Side-chain swaps in a nanobody against a Pseudoalteromonas STAS domain-containing protein

The target was a STAS domain-containing protein from Pseudoalteromonas: MEIVDLNFQFDKNNNRIVFNAECRLSSISQQKAVHSLLQYLSREHVSMFTLDMSVIEILDLSAELFIYQIVKLLKKNKDKCLIIRTNDQSYQQRKLIKNILKIDQNIQLEFV

The starting binder was a nanobody (VHH): EVQLAESGGGLVEPGGSLRLSCAASGRDFSLYNMGWGRQAPGKQRELVATITSNGNTFYVDSVKGRFTISRDNAKNTVYLQMNSLKPEDTAVYYCNAVAILDDDDISHSWGQGTQVTVSS

Structure prediction before any mutation:
Amino acid sequence: MEIVDLNFQFDKNNNRIVFNAECRLSSISQQKAVHSLLQYLSREHVSMFTLDMSVIEILDLSAELFIYQIVKLLKKNKDKCLIIRTNDQSYQQRKLIKNILKIDQNIQLEFV
Amino acid sequence: EVQLAESGGGLVEPGGSLRLSCAASGRDFSLYNMGWGRQAPGKQRELVATITSNGNTFYVDSVKGRFTISRDNAKNTVYLQMNSLKPEDTAVYYCNAVAILDDDDISHSWGQGTQVTVSS
Repeated sequence: MEIVDLNFQFDKNNNRIVFNAECRLSSISQQKAVHSLLQYLSREHVSMFTLDMSVIEILDLSAELFIYQIVKLLKKNKDKCLIIRTNDQSYQQRKLIKNILKIDQNIQLEFV
Repeated sequence: EVQLAESGGGLVEPGGSLRLSCAASGRDFSLYNMGWGRQAPGKQRELVATITSNGNTFYVDSVKGRFTISRDNAKNTVYLQMNSLKPEDTAVYYCNAVAILDDDDISHSWGQGTQVTVSS
């Protein structure tokens, strides 16, 4: 039996994705999970959705693209508000969030 | 750099109502997306209602239909009307403000919180 550790967790009950500190998503197993979650999100009608980025220390290009894909999918539904949980000390996160805010204006930030 | 002051918390019986107010100081209040978060004992703070600078409102499922967020830009104030309160709504409620002021920076703030207790 092979166990694959994902570098993020999806909490369906709270409509929340929690990213790990080392968030590298380029591997085949990570991309299968990414694809499955994007398909789920394309079908779901959720008023508020949380991206918890607060503990991210390392973020590869695949992880950045995944986050942008989530934002773009959620933007299509004007009934949705995106909550980004972040810390105020990460330059990479602030830059990414700034770019996300340019994509979608229905965003609220939860600084920890 | 907006500063936020919450008021209106208190003790109420289940099924009761409370109205929270958040007074904002600073310029450009009308540019801010505003929200209310809450933190129950032993839990992370969670946003439960938001209102955009354009007046669009959003709620988590657990409060939808019971809570109403509104804003008065002339008074620099955001409100949370809480009806049909349940013991599960017991928490410290925090006001939240976010805006991009110019392309260079994000302005954000939390208030100090107001306690809401729902118990018999």

Residues are numbered sequentially along each chain, not by an antibody scheme. None of these binders was made or assayed, and all structures and binding effects are predictions.

The site centred on the target's C-terminal stretch, from Gln105 to Phe111. Binder Asn33 in CDR1 hydrogen-bonded to its backbone, while binder Thr50, Thr52, Asn96, Val98 and His108 lay along it. Phe58 in CDR2 rested against target Met48, Asp79, Lys80, Cys81 and Asn106, and CDR3 reached the target helix bearing Lys98 and Leu101. Each candidate was built on the running best, initially the starting design, and its swaps were kept only if it came out ahead.

Val98Ile, in CDR3, gave a poorer predicted binder. Valine had packed against target Leu109, whereas the isoleucine candidate could not be placed with confidence. The swap adds only a methylene group, which suggests little spare room at this position.

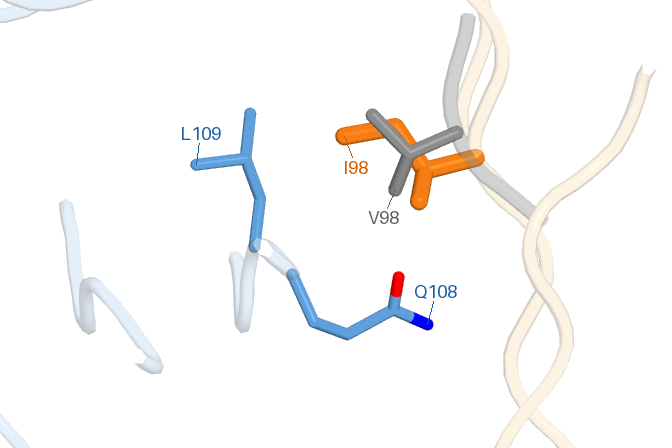
Val98Ile beside target Gln108 and Leu109, with the old side chain in gray, the new one in orange and target residues in blue. These views use one predicted model apiece and draw its polar contacts as dashes; the discussion ignores those that don't recur across predictions.

With Ala97Thr, also in CDR3, predicted binding was much weaker. Alanine had only grazed target Gln108, yet no reliable binding arrangement remained. So slight a contact does not explain the loss, although a branched side chain might disturb the base of the loop.

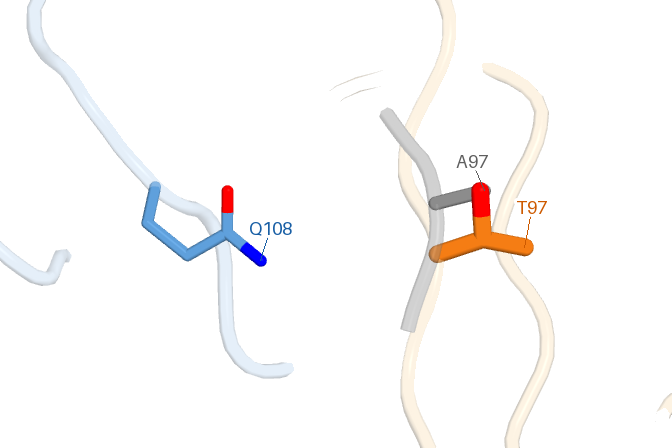
Ala97Thr near target Gln108.

A candidate combining Thr50Glu, Phe58Trp and Tyr59Asn in CDR2 came out far behind in the prediction. Thr50 had lain against target Gln108, Phe58 had covered the patch around target Met48 and Cys81, and Tyr59 had brushed target Ser47 and Met48. The new complex was uncertain, and the effects of added charge and altered size could not be separated.

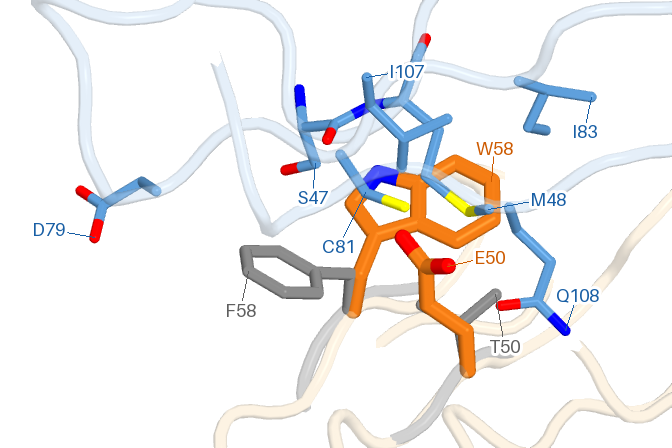
Phe58Trp and Thr50Glu, overlaid on the earlier pose, with target Met48, Cys81 and Gln108.

Asn33Glu, in CDR1, made the modelled interface deteriorate sharply. Asparagine had hydrogen-bonded to the backbone of target Gln105 and Ile107, and no dependable pose emerged with glutamate. A longer, charged side chain unable to donate hydrogen bonds probably suited that backbone poorly.

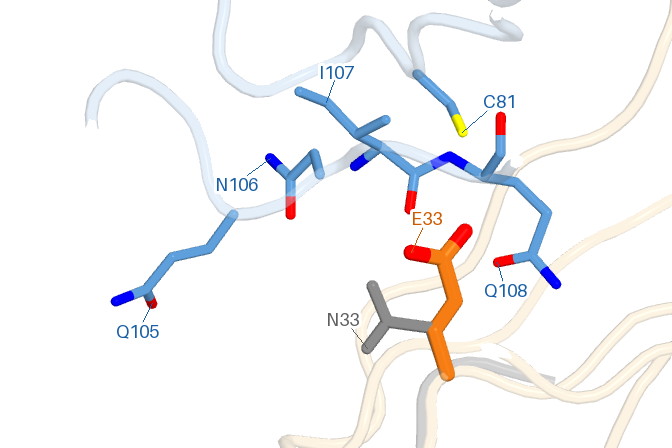
Asn33Glu, overlaid on the earlier pose, with target Gln105, Asn106 and Ile107.

Tyr59Ser in CDR2, together with Asp103Asn and Ile106Arg in CDR3, produced a far poorer predicted binder with no well-defined placement. Tyr59 had made only glancing contact, Asp103 had bonded through its backbone to target Lys98, and Ile106 had packed against target Leu101 and Leu109. Putting a charge against those leucines was a plausible cost, but no candidate isolated it.

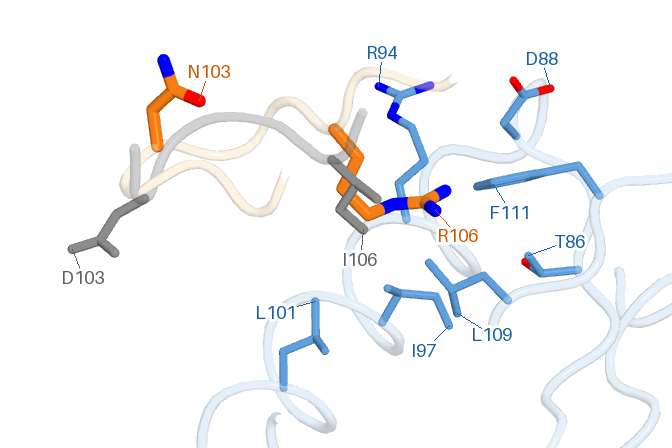
Ile106Arg and Asp103Asn with target Arg94, Leu101 and Leu109.

Phe58Trp alone left predicted binding much weaker. The phenyl ring had fitted against target Met48, Asp79 to Cys81 and Asn106, while the tryptophan candidate had no convincing fit. The larger indole may have been too bulky for this patch.

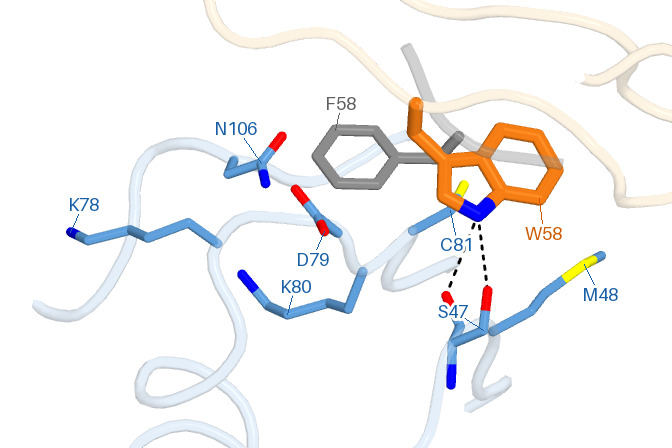
Phe58Trp with target Met48, Asp79, Lys80 and Cys81.

Asn33Val, Thr50Arg and Val98Ile, one swap in each CDR, came out far behind in the prediction. The candidate lost the amide that bonded to the target backbone, put a long cation where threonine had met target Gln108, and repeated a swap that was unfavorable alone. Its position on the target was unresolved, as was the share of each swap.

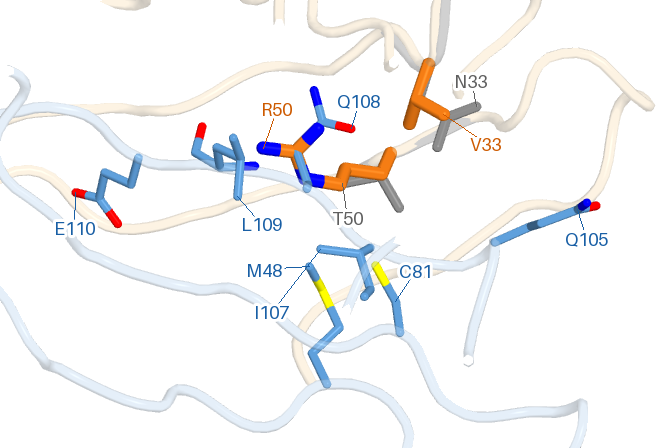
Thr50Arg and Asn33Val, overlaid on the earlier pose, with target Gln105, Ile107 and Gln108.

When Asn33Gly, Phe58Leu and Val98Leu were combined, the modelled interface deteriorated severely and no trustworthy pose remained. The swaps removed the amide facing target Ile107, took the ring from beside target Met48 and enlarged the side chain at target Leu109. Any of these could have contributed.

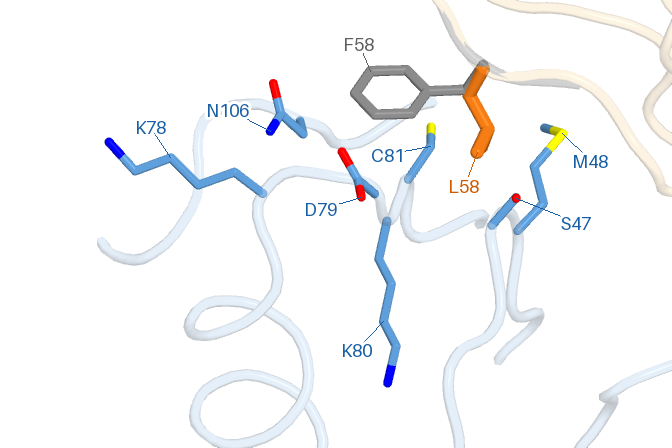
Phe58Leu, overlaid on the earlier pose, with target Met48, Lys80 and Cys81.

His108Tyr, in CDR3, gave a better predicted binder and became the running best. Histidine had hydrogen-bonded to target Asp88 and touched target Phe111. Tyrosine packed against both Leu109 and Phe111 of the target and bonded to the latter's backbone, while binder Asn96 gained a bond to the backbone of target Leu109. The larger ring appeared to cover this hydrophobic surface better while still offering a polar tip.

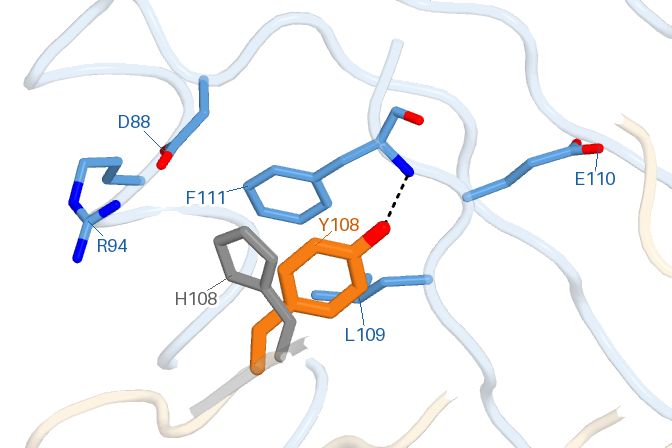
His108Tyr with target Asp88, Leu109 and Phe111.

Predicted binding was far weaker after Ile100Phe in CDR3. Isoleucine had rested against Lys98 and Leu101 on the target helix, and the candidate could not be reliably positioned. A rigid aromatic ring may not fit where the smaller aliphatic side chain did.

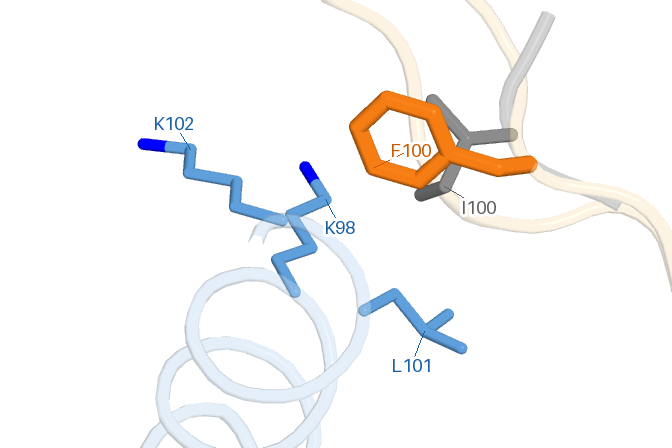
Ile100Phe with target Lys98, Leu101 and Lys102.

With Thr52Leu and Phe58Tyr in CDR2 and Asn96Tyr in CDR3, the modelled interface improved, and all three swaps were carried forward. Leu52 packed against target Asn106, which threonine had scarcely reached, and Tyr58 kept the contacts with target Met48 and Asp79 to Cys81. Asn96 had bonded to target Gln108 and Leu109; Tyr96 bonded to the backbone of target Leu109 and Phe111 and lay against Leu109 and Glu110.

Elsewhere, the binder's Met34 backbone and Thr50 gained hydrogen bonds to target Gln108, and binder Val98 met target Phe111. Binder Asn33 lost bonds to target Gln105 and Gln108, and binder Leu47 left target Ile83. The gain may reflect a closer fit along the target strand, but this comparison could not assign it to one swap.

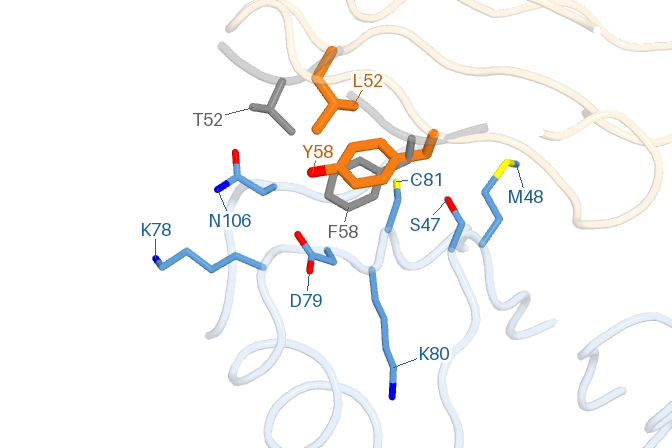
Phe58Tyr and Thr52Leu with target Met48, Cys81 and Asn106.

Tyr58Leu came out far behind the running best in the prediction. Without the ring that had covered target Met48 and Asp79 to Cys81, the binder's placement was uncertain. Taken with the tryptophan result, this suggested that the patch needs a flat ring of moderate size, and that hydrophobicity alone is insufficient.

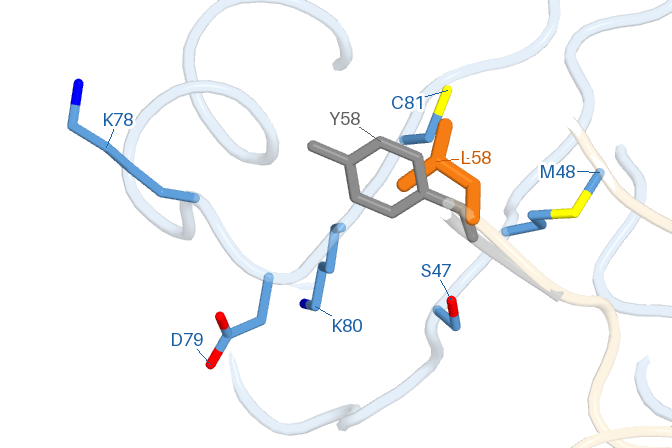
Tyr58Leu, overlaid on the earlier pose, with target Met48, Asp79 and Cys81.

The candidate carrying Leu52Phe, Val98Ile and Tyr108Asn was a much poorer predicted binder, with no secure pose. In the running best, Leu52 met target Asn106, Val98 and Tyr108 both lay against target Phe111, and Tyr108 bonded to target Asp88. Crowding at the first two positions or loss of the ring at the third could have been responsible.

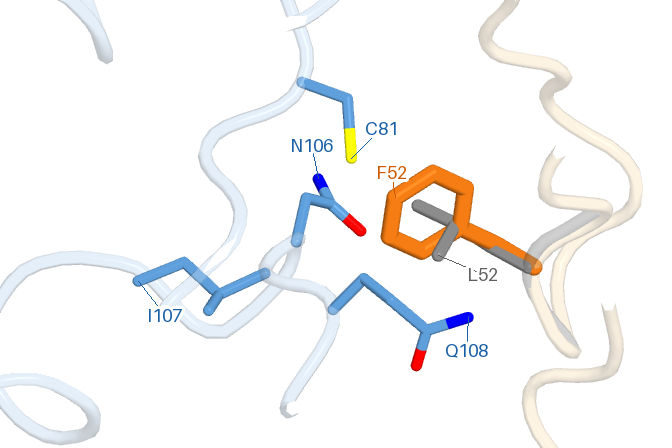
Leu52Phe, overlaid on the earlier pose, with target Cys81 and Asn106.

Gly35Arg in CDR1, with Tyr58His and Tyr59Arg in CDR2, greatly weakened predicted binding. Gly35 had just touched target Gln108, Tyr58 had covered the patch at target Met48, and the Tyr59 backbone had bonded to target Ser47. Arginine may have lacked room where glycine sat, but the complex was too uncertain to single out a cause.

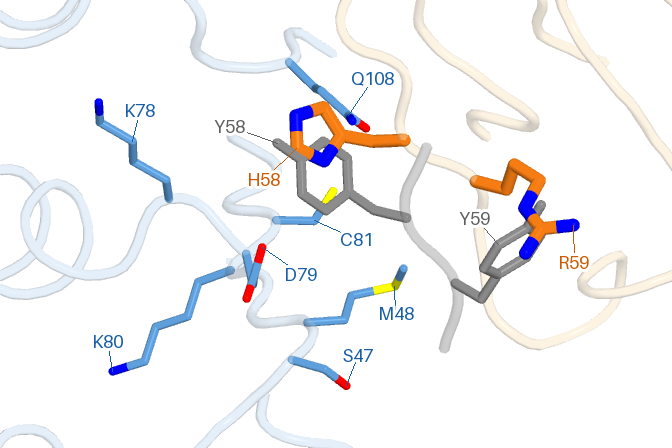
Tyr58His and Tyr59Arg with target Ser47, Met48 and Cys81.

Asn33Asp, Asn54Glu and Asp103Glu, spread over the three CDRs, came out behind in the prediction. Asn33 and Asn54 had hydrogen-bonded to target Ile107 and Asn106, respectively. The candidate adopted a different pose, in which Asp33 and Glu54 formed salt bridges with target Lys72 and Asp33 also bonded to target Gln69. Asp103 had skimmed target Lys98, whereas Glu103 found no steady partner. The new charge pairs apparently did not make up for the original arrangement.

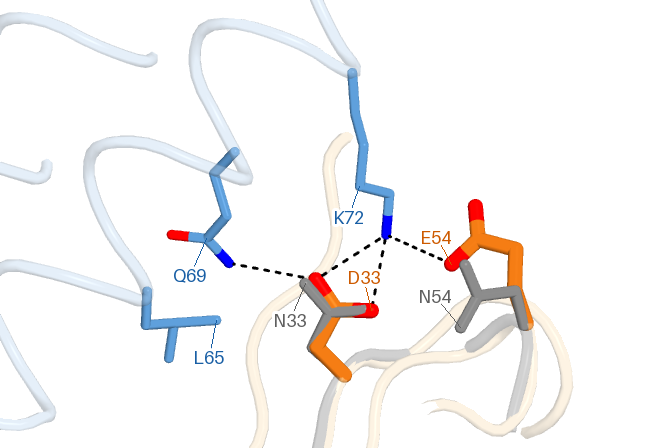
Asn33Asp and Asn54Glu with target Leu65, Gln69 and Lys72, the old binder overlaid on the new pose.

Two reversions, Leu52Thr and Tyr58Phe, were combined with Tyr108Asn, and the modelled interface deteriorated greatly. No clear binding mode remained. Threonine and phenylalanine had been tolerated earlier, so suspicion fell on the loss of the binder ring against target Asp88 and Phe111, although Tyr108Asn was not examined alone.

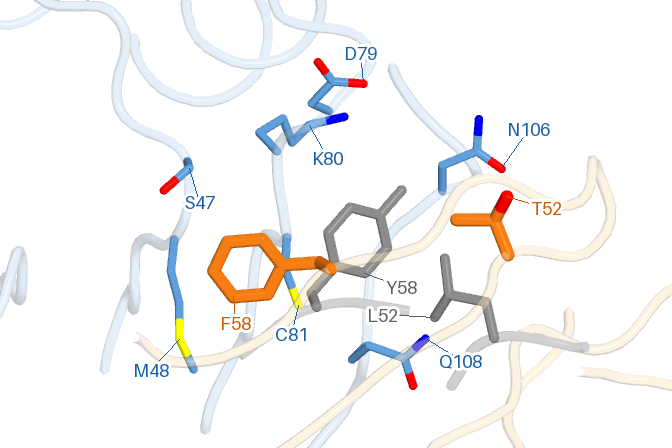
Tyr58Phe and Leu52Thr with target Met48, Cys81 and Asn106.

Asp103Leu, in CDR3, strengthened predicted binding and was added to the running best. Aspartate had hardly touched target Lys98, while leucine packed against target Leu101 and Lys102. It probably suited the nonpolar surface formed by a leucine and the hydrocarbon stem of a lysine. Binder Leu52 also gained contact with target Cys81, and binder Ile106 with target Leu109, while binder Val98 left target Phe111.

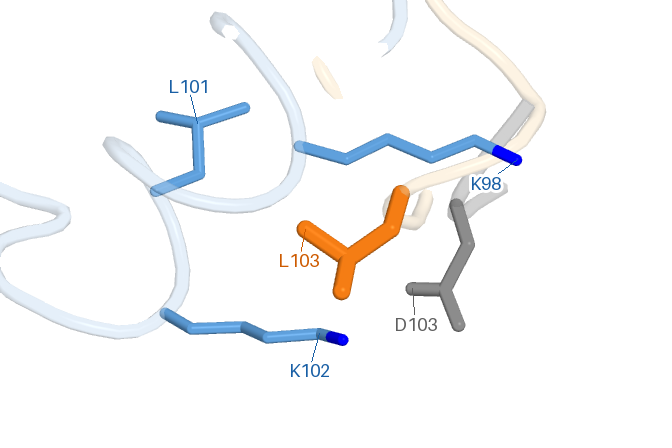
Asp103Leu with target Lys98, Leu101 and Lys102.

The reversion Tyr96Asn yielded a poorer predicted binder. Asparagine only brushed target Gln108 and Leu109, without tyrosine's packing or its bonds to the target backbone. Binder Asn33 and Met34 also lost their bonds to target Ile107 and Gln108, and binder Leu52 left target Cys81. Tyr96 therefore contributed in its own right in this design, perhaps by steadying neighboring contacts.

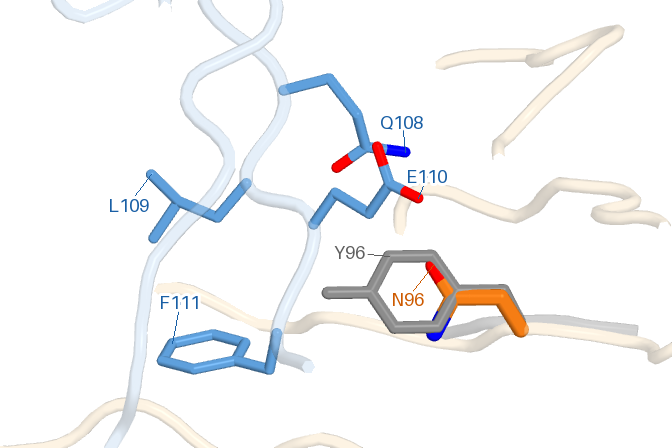
Tyr96Asn with target Gln108 to Phe111.

With Tyr96Ile, the candidate came out far behind in the prediction. Isoleucine made only marginal contact with target Leu109, and the pose shifted. Binder Met34, Leu47 and Asn54 lost contacts with target Gln108, Glu110 and Asn106, respectively. Since neither a small polar residue nor an aliphatic one could replace tyrosine, its reach and hydroxyl group both seemed useful.

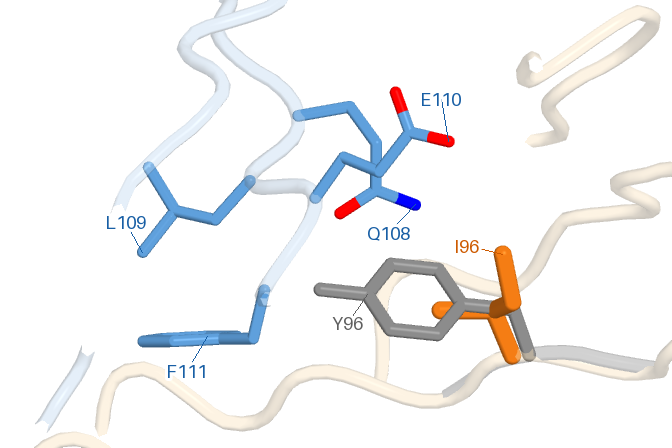
Tyr96Ile with target Gln108 to Phe111.

The best design overall carried Thr52Leu, Phe58Tyr, Asn96Tyr, Asp103Leu and His108Tyr. It was a far better predicted binder than the starting design, and its interface was modelled with confidence.

Its sequence was: EVQLAESGGGLVEPGGSLRLSCAASGRDFSLYNMGWGRQAPGKQRELVATILSNGNTYYVDSVKGRFTISRDNAKNTVYLQMNSLKPEDTAVYYCYAVAILDLDDISYSWGQGTQVTVSS

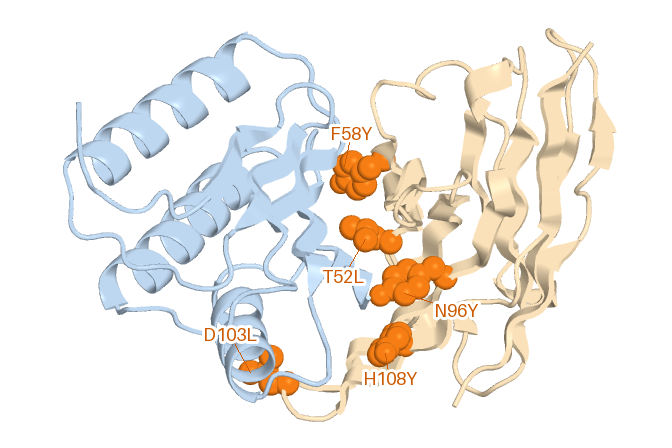
The whole final complex, with the target in pale blue, the binder in pale orange and side chains that differ from the start as orange spheres.

The predictions favored a binder that combined packing with hydrogen bonds along the target's Gln108 to Phe111 strand. Tyrosine suited binder position 96, where it reached the strand's backbone, and position 108, where it covered target Phe111 and bonded to target Asp88. The patch around target Met48 and Cys81 favored phenylalanine or tyrosine at binder position 58. Aliphatic side chains suited CDR3, with Val98, Ile100, Leu103 and Ile106 covering the surface around target Leu101 and Leu109. Neutral polar residues at binder positions 33, 50 and 54 supplied hydrogen bonds to target Asn106 through Gln108. Binder Leu52 added packing nearby, although its separate benefit was not established.

The predictions disfavored extra bulk at binder positions 97, 98 and 100, tryptophan or leucine at 58, glutamate at 33, and shorter replacements for Tyr96. On the less direct evidence of combined swaps, they also argued against charges at binder positions 35, 50, 54 and 106, and against giving up the aromatic ring at 108.